# Shaping a nanobody against a UPF0102 protein

The nanobody covers a β-strand and a neighbouring helix on UPF0102 protein UX10_C0037G0009 from Candidatus Magasanikbacteria. This surface mixes hydrophobic side chains with arginines, and the binder's CDR3 loop pairs with the strand, backbone to backbone.

Target sequence: MLGAYGENLAAEFLLRHGFQILARNFRARGAELDIIARKEDALYFVEVKTRSGVSYGAPESAIHYYKQQHMRFAAQIFLARNPSYADNEMHLSSVAVGVDSAARRVRLRFFRDLG

Starting nanobody: QVQLQESGGGLVQAGSSLRLACAATGSTSNINSMGWYRQAPGKQRGMVAIISTNGKPEYADSVKGRFTISRDNAKNTVYLQMNSLKPEDTATYYCHATESFTPNPNFVVDIYWGQGTQVTVSS

A model of the two together, with the target as the first chain:
Amino acid sequence: MLGAYGENLAAEFLLRHGFQILARNFRARGAELDIIARKEDALYFVEVKTRSGVSYGAPESAIHYYKQQHMRFAAQIFLARNPSYADNEMHLSSVAVGVDSAARRVRLRFFRDLG
Amino acid sequence: QVQLQESGGGLVQAGSSLRLACAATGSTSNINSMGWYRQAPGKQRGMVAIISTNGKPEYADSVKGRFTISRDNAKNTVYLQMNSLKPEDTATYYCHATESFTPNPNFVVDIYWGQGTQVTVSS
């Protein structure tokens, strides 16, 4: 439930910042991506992480090497199925969603490029 | 930190009107949009109307033509005029405000919610 809320907010957030959503919850051959989006001539393969509480900065730093490799694999499958995007610039991205219920605040942070 | 205070909810008959108000207080200088979401029991919270600082309103299809959002920037207050109310408009209405930064290539948005005000429309 919390994760689905965060993904919906991330999608709304991306749309309001000029992204076009191409796919949500993309799954292929054991790999998955939460959101695939396009802005101008670039593609964004996006993982969404949602946390409750006041923890700061941690969700995006938790995307480690193995998760990034799975994201790359899923992105390659998407491109193979959609060759019209093959020459687009690619980004492995994240949206970190922090929910602070006591403050009635949600913070969304978009990171274009995972390290 | 922004605090949002809703008012104007209540119980009304179908076909009636209500006007909701939401005042923002606290650190309000970076608010770039305000609006209203609603949540009926067992449903997800959904957008009703949003208005940005440039005054361009946006509405959910289900309320278009019946609801009007307006904003008083001097008071940091947003209003929702709800006409021709229907039983399906029954929900808790939450005030919503956003602050955003767009540091290229990353961006951050803070979203604030009010405590909610109940609107009940009887047939």
């Amino acid at each position: 439930m919390l994760g689905a809320y965060g993904e919906n907010l991330a999608a709304e957030f991306l749309l309001r910042h000029g992204f076009q959503i191409l796919a949500r919850n993309f799954r292929a051959r054991g790999a998955e991506l939460d959101i695939i989006a396009r802005k101008e001539d670039a593609l964004y393969f996006v993982e969404v992480k949602t946390r409750s509480g006041v923890s700061y900065g941690a969700p995006e730093s938790a995307i480690h090497y193995y998760k990034q490799q799975h994201m790359r694999f899923a992105a390659q499958i998407f491109l193979a199925r959609n060759p019209s995007y093959a020459d687009n610039e690619m980004h492995l991205s994240s949206v970190a969603v922090g929910v602070d219920s006591a403050a009635r605040r949600v913070r969304l942070r978009f990171f274009r490029d995972l390290g | 930190q922004v605090q949002l205070q809703e008012s104007g909810g209540g119980l009304v008959q179908a076909g009636s009107s209500l006007r909701l108000a939401c005042a923002a207080t606290g650190s309000t200088s970076n608010i770039n949009s305000m609006g209203w979401y609603r949540q009926a029991p067992g449903k997800q919270r959904g957008m009703v109307a949003i208005i940005s600082t440039n005054g361009k309103p946006e509405y959910a299809d289900s309320v278009k033509g019946r609801f009007t959002i307006s904003r008083d920037n001097a008071k940091n207050t947003v209003y929702l005029q709800m006409n021709s109310l229907k039983p399906e408009d029954t929900a808790t209405y939450y005030c919503h405000a956003t602050e955003s930064f767009t540091p290229n290539p990353n961006f951050v948005v803070d979203i604030y919610w009010g405590q909610g005000t109940q609107v009940t429309v009887s047939s």

All structures and binding changes here are computed predictions, not observations. Numbering runs sequentially along each chain, without an antibody scheme. Mutations are always in the binder, and each mutant is compared with the parent sequence, the best design so far.

## Mutant 1

Binder T102 has no steady contact, while F107 rests against target H17 and F110. Any binding benefit from T to L at position 102 with F to N at position 107?

Result: None; the pair is a predicted liability. N107 keeps the backbone hydrogen bond to target F110 but loses the ring's packing, the likely cost.

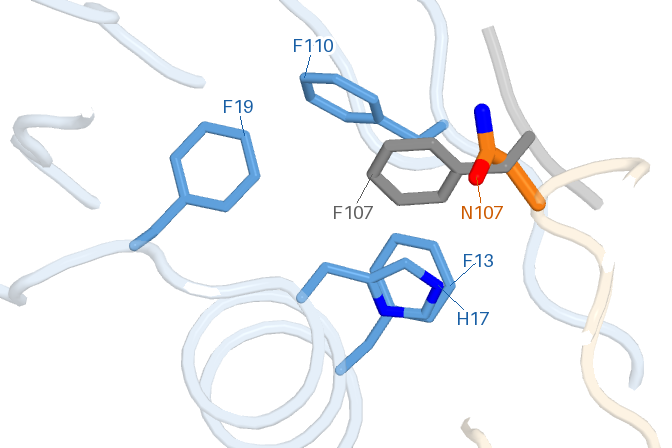
F to N at position 107 (old side chain gray, new orange), with target F13, H17 and F110 (blue). Each close-up shows one of several predicted models, with close polar atoms joined by dashes; the text counts only contacts that most of the models share.

## Mutant 2

Binder N106, beside F107, touches target F111 and hydrogen-bonds to target R112's backbone. How do N to S at position 106 and F to G at position 107 change binding?

Result: They erode predicted binding. Serine only grazes the strand and glycine has no side chain, so lost packing probably matters.

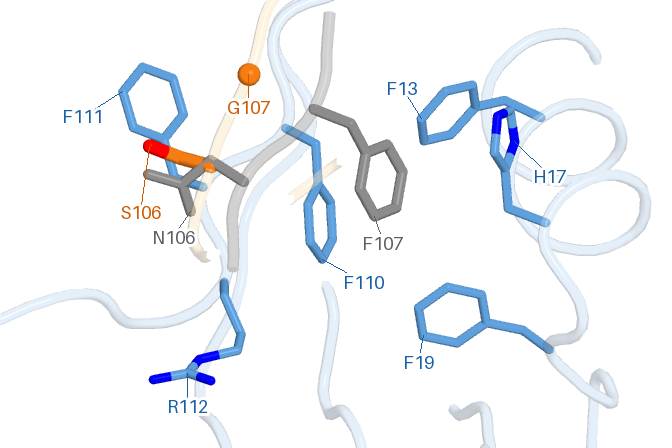
N to S at position 106 and F to G at position 107, with target H17, F110 and F111.

## Mutant 3

Binder V108 lies against target R107 and R109, and binder Y112 against target R105. Claim: V to A at position 108 with Y to P at position 112 makes a better binder. Agree or disagree?

Result: Disagree; it is predicted to bind worse. Alanine reaches only target R109, and proline scarcely meets target R105. Proline may also strain the paired strand.

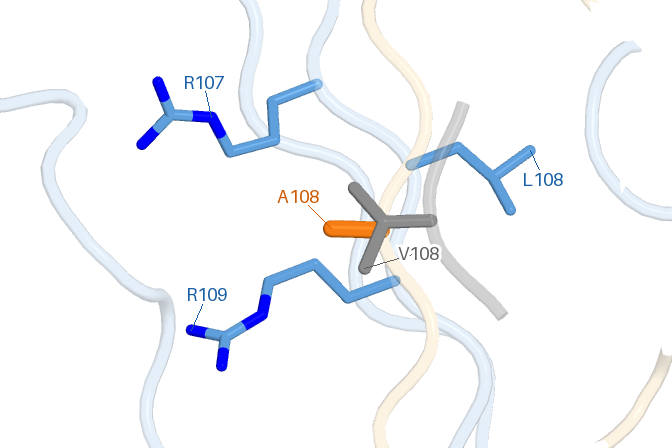
V to A at position 108, with target R107 and R109.

## Mutant 4

Binder F107 contacts target H17 and F110, and binder D110 forms a salt bridge with target R107. Do F to A at position 107 and D to W at position 110 make association less stable?

Result: Yes, modelled stability falls. Tryptophan spreads across target V54, R105, V106 and R107, apparently without making up for the lost ring and salt bridge.

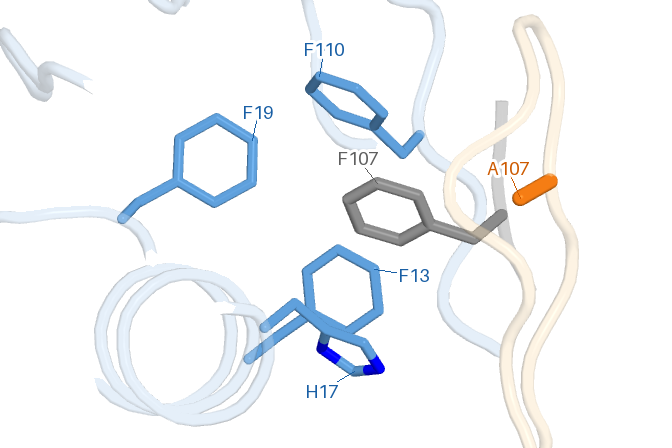
F to A at position 107, with target H17 and F110.

## Mutant 5

Binder F107 and V108 together cover target H17, R107, R109 and F110. Any benefit from F to L at position 107 with V to F at position 108?

Result: None; predicted binding suffers. F108 keeps both arginine contacts, but L107 only brushes the strand, suggesting that hydrophobicity alone cannot replace the ring.

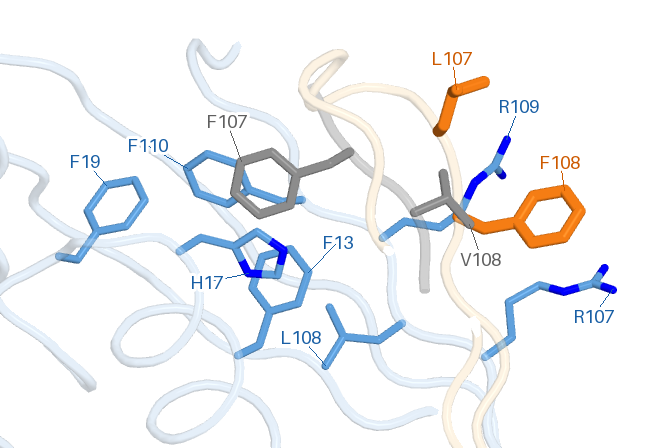
F to L at position 107 and V to F at position 108, with target R107, R109 and F110.

## Mutant 6

Binder I50, in CDR2, grazes target R16, while binder Y112 leans on target R105. How do I to A at position 50 and Y to W at position 112 change binding?

Result: They boost predicted binding, and both carry forward. A50 makes no steady contact, W112 retains target R105, and binder F107 gains target L14. The broader indole may cover arginine better, though neither mutation is tested alone.

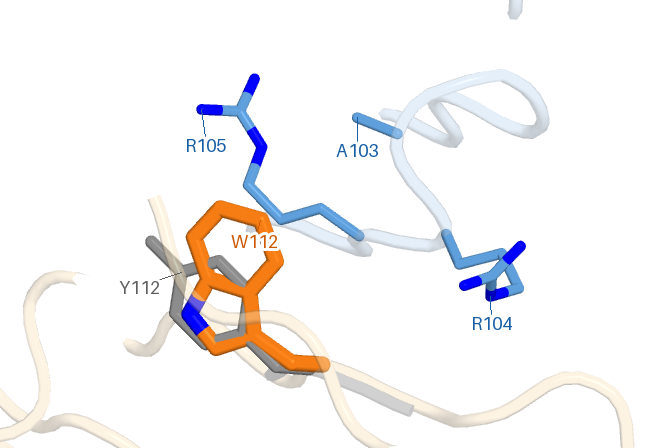
Y to W at position 112, with target R104 and R105.

## Mutant 7

Binder D110 touches target R105 and pairs with target R107; binder I111 sits against target L9 and F13. Claim: D to M at position 110 with I to L at position 111 improves on the parent sequence. Agree or disagree?

Result: Disagree; predicted binding is about equal, so the parent sequence stays. Methionine lies along both arginines, and leucine retains target F13. The salt bridge seems dispensable when packing remains.

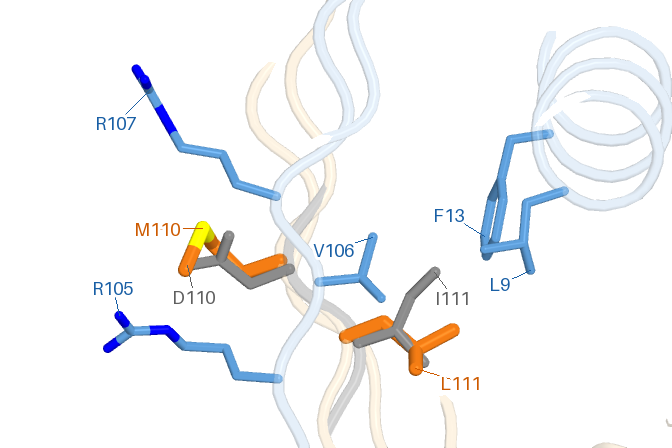
D to M at position 110 and I to L at position 111, with target F13, R105 and R107.

## Mutant 8

Binder P105 meets target R112, and binder F107 meets target L14, H17 and F110. Do P to W at position 105 and F to E at position 107 destabilize association?

Result: Yes, the computed association is less stable. Tryptophan finds no steady partner, and glutamate loses both packing and the backbone bond. A charge probably suits this largely hydrophobic patch poorly.

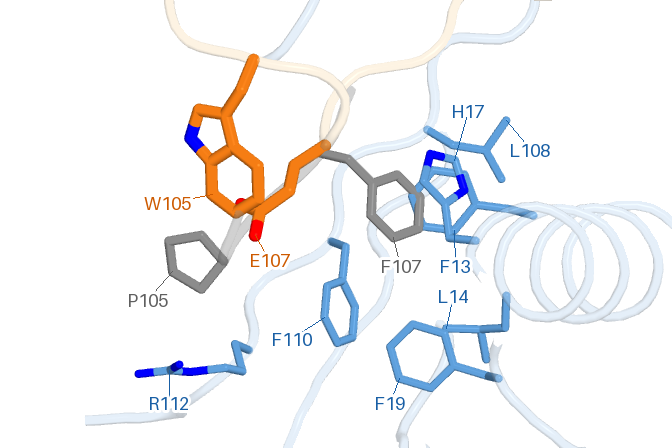
P to W at position 105 and F to E at position 107, with target H17, F110 and R112.

## Mutant 9

Binder D110 and W112 both touch target R105, and the aspartate also pairs with target R107. Any benefit from D to G at position 110 with W to M at position 112?

Result: None; the pair is a modelled liability. Methionine retains target R105, but glycine gives up both arginines and may loosen the strand.

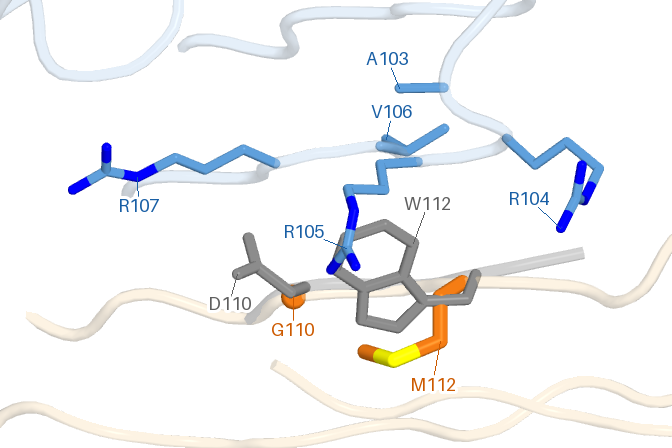
D to G at position 110 and W to M at position 112, with target R105 and R107.

## Mutant 10

Binder T102 lacks a steady partner; binder V108 contacts target R107 and R109. How do T to I at position 102 and V to T at position 108 change binding?

Result: They leave predicted binding about as it is, and neither is kept. Isoleucine just grazes target H17. Threonine preserves both arginine contacts, probably because its shape resembles valine's.

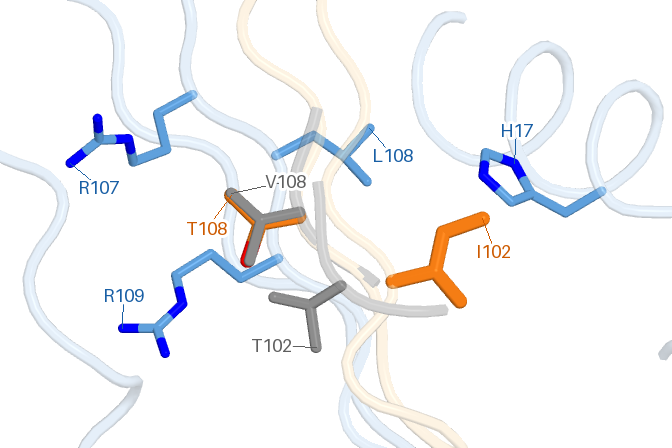
T to I at position 102 and V to T at position 108, with target H17, R107 and R109.

## Mutant 11

Binder A50 makes no steady contact, and V108 still meets target R107 and R109. Claim: A to W at position 50 with V to T at position 108 makes a better binder. Agree or disagree?

Result: Agree; it is predicted to bind better and becomes the parent sequence. W50 reaches target R16, while T108 keeps valine's contacts. Since threonine brings no evident gain in mutant 10, the ring against arginine is the likelier contributor.

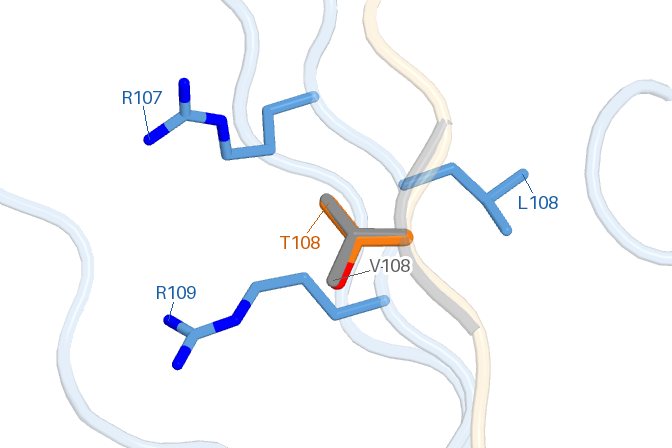
V to T at position 108, with target R107 and R109.

## Mutant 12

Binder W50 covers target R16, and binder I111 nestles against target L9, F13 and V106. Do W to Y at position 50 and I to E at position 111 make association less stable?

Result: Yes, predicted stability drops. Tyrosine loses target R16. Glutamate forms a salt bridge with that arginine and touches target L108, but this apparently cannot replace the lost packing.

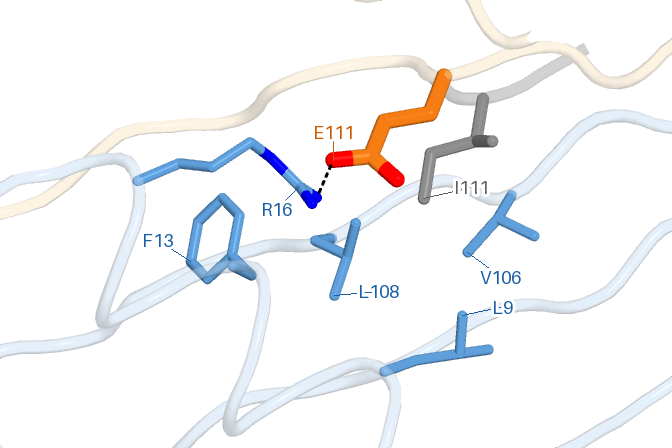
I to E at position 111, with target L9, F13 and R16.

## Mutant 13

Binder H96 brushes target Y5, and binder P103 has no steady contact. Any benefit from H to S at position 96 with P to S at position 103?

Result: Yes, a predicted benefit, and both carry forward. Neither serine contacts the target steadily. Binder M47 gains target E12, and binder W113 hydrogen-bonds to target Y5 while losing other packing. These contacts do not clearly explain the gain.

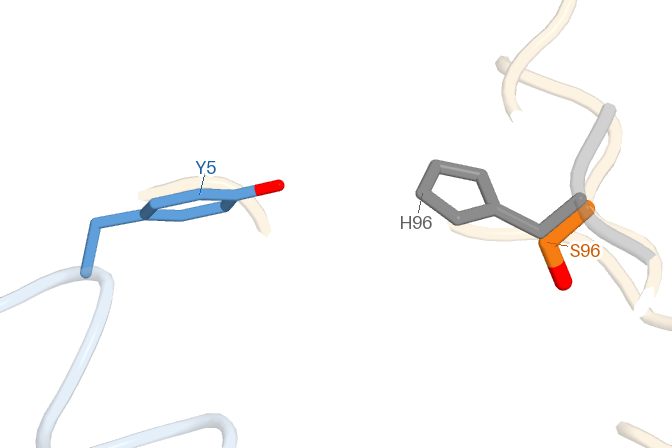
H to S at position 96, with target Y5.

## Mutant 14

Binder F107 rests on target H17 and F110, while binder D110 pairs with target R107. How do F to S at position 107 and D to G at position 110 change binding?

Result: They sharply erode predicted binding. No reliable bound arrangement emerges, so new contacts cannot be read. Removing ring and salt bridge together may leave the loop poorly anchored.

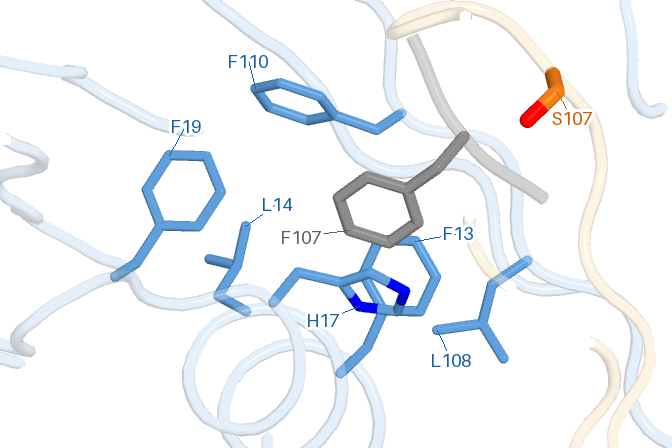
F to S at position 107, with target F13, H17 and F110.

## Mutant 15

Next to binder F107, T108 lies against target R107 and R109. Claim: F to V at position 107 with T to K at position 108 beats the parent sequence. Agree or disagree?

Result: Disagree; it is predicted to bind far worse. Valine touches target F13 but loses the ring's packing partners. Lysine brings positive charge close to target R107, probably adding repulsion.

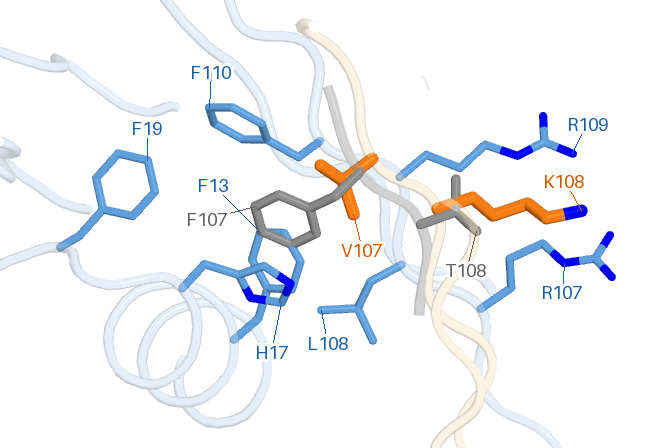
F to V at position 107 and T to K at position 108, with target F13, R107 and F110.

## Mutant 16

Binder N106 contacts target F110, F111 and R112; binder I111 contacts target L9 and F13. Do N to V at position 106 and I to V at position 111 destabilize association?

Result: Yes, the modelled association is far less stable. Position 106 loses its hydrogen bond to target R112, and position 111 keeps its backbone bond but no longer reaches the helix. Both losses plausibly contribute.

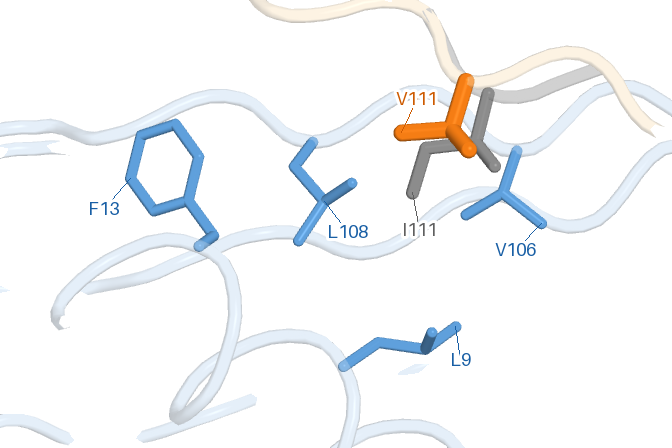
I to V at position 111, with target L9, F13 and V106.

## Mutant 17

Binder S100 grazes target H17, and binder I111, besides touching the helix, bonds to target V106's backbone. Any benefit from S to N at position 100 with I to P at position 111?

Result: None; the pair is a large predicted liability, and the binder cannot be placed reliably. Proline lacks a backbone amide hydrogen, so it may disrupt strand pairing.

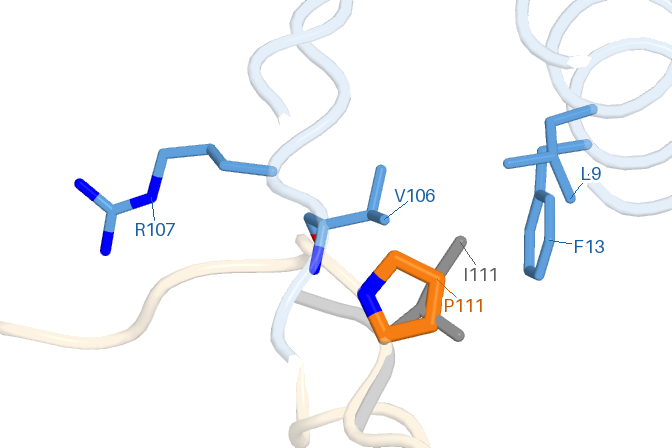
I to P at position 111, laid onto the parent sequence's pose, with target L9, F13 and V106.

## What this target wants

Mutant 13 is the best design overall, with a confidently modelled interface and far better predicted binding than the start. It carries I to W at position 50, H to S at position 96, P to S at position 103, V to T at position 108 and Y to W at position 112.

Final nanobody: QVQLQESGGGLVQAGSSLRLACAATGSTSNINSMGWYRQAPGKQRGMVAWISTNGKPEYADSVKGRFTISRDNAKNTVYLQMNSLKPEDTATYYCSATESFTSNPNFTVDIWWGQGTQVTVSS

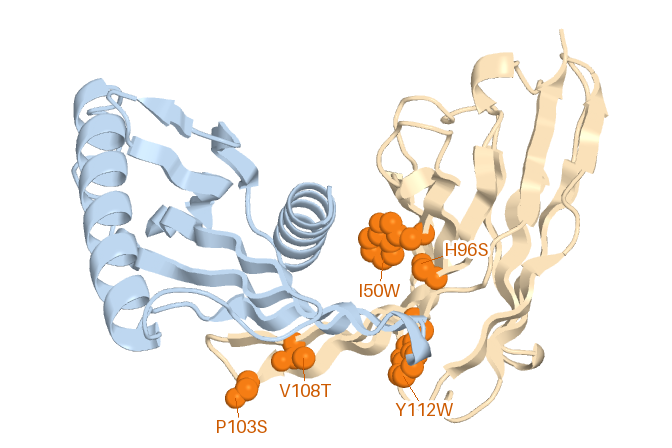
The final complex, target pale blue and binder pale orange, with side chains that differ from the start as orange spheres.

The predictions favor a binder strand whose positions 107, 109, 111 and 113 pair with the target backbone. They favor phenylalanine at 107 against target H17 and F110, isoleucine at 111 against target L9 and F13, and hydrogen-bonding asparagine at 106. Tryptophans at 50 and 112 suit target R16 and R105. Binder position 108 accepts valine or threonine, and 110 aspartate or methionine.

The predictions disfavor replacing binder F107, placing glycine or proline in the paired strand, shortening or charging position 111, and putting positive charge at 108. Because the mutations come in pairs, each single-position preference remains an inference.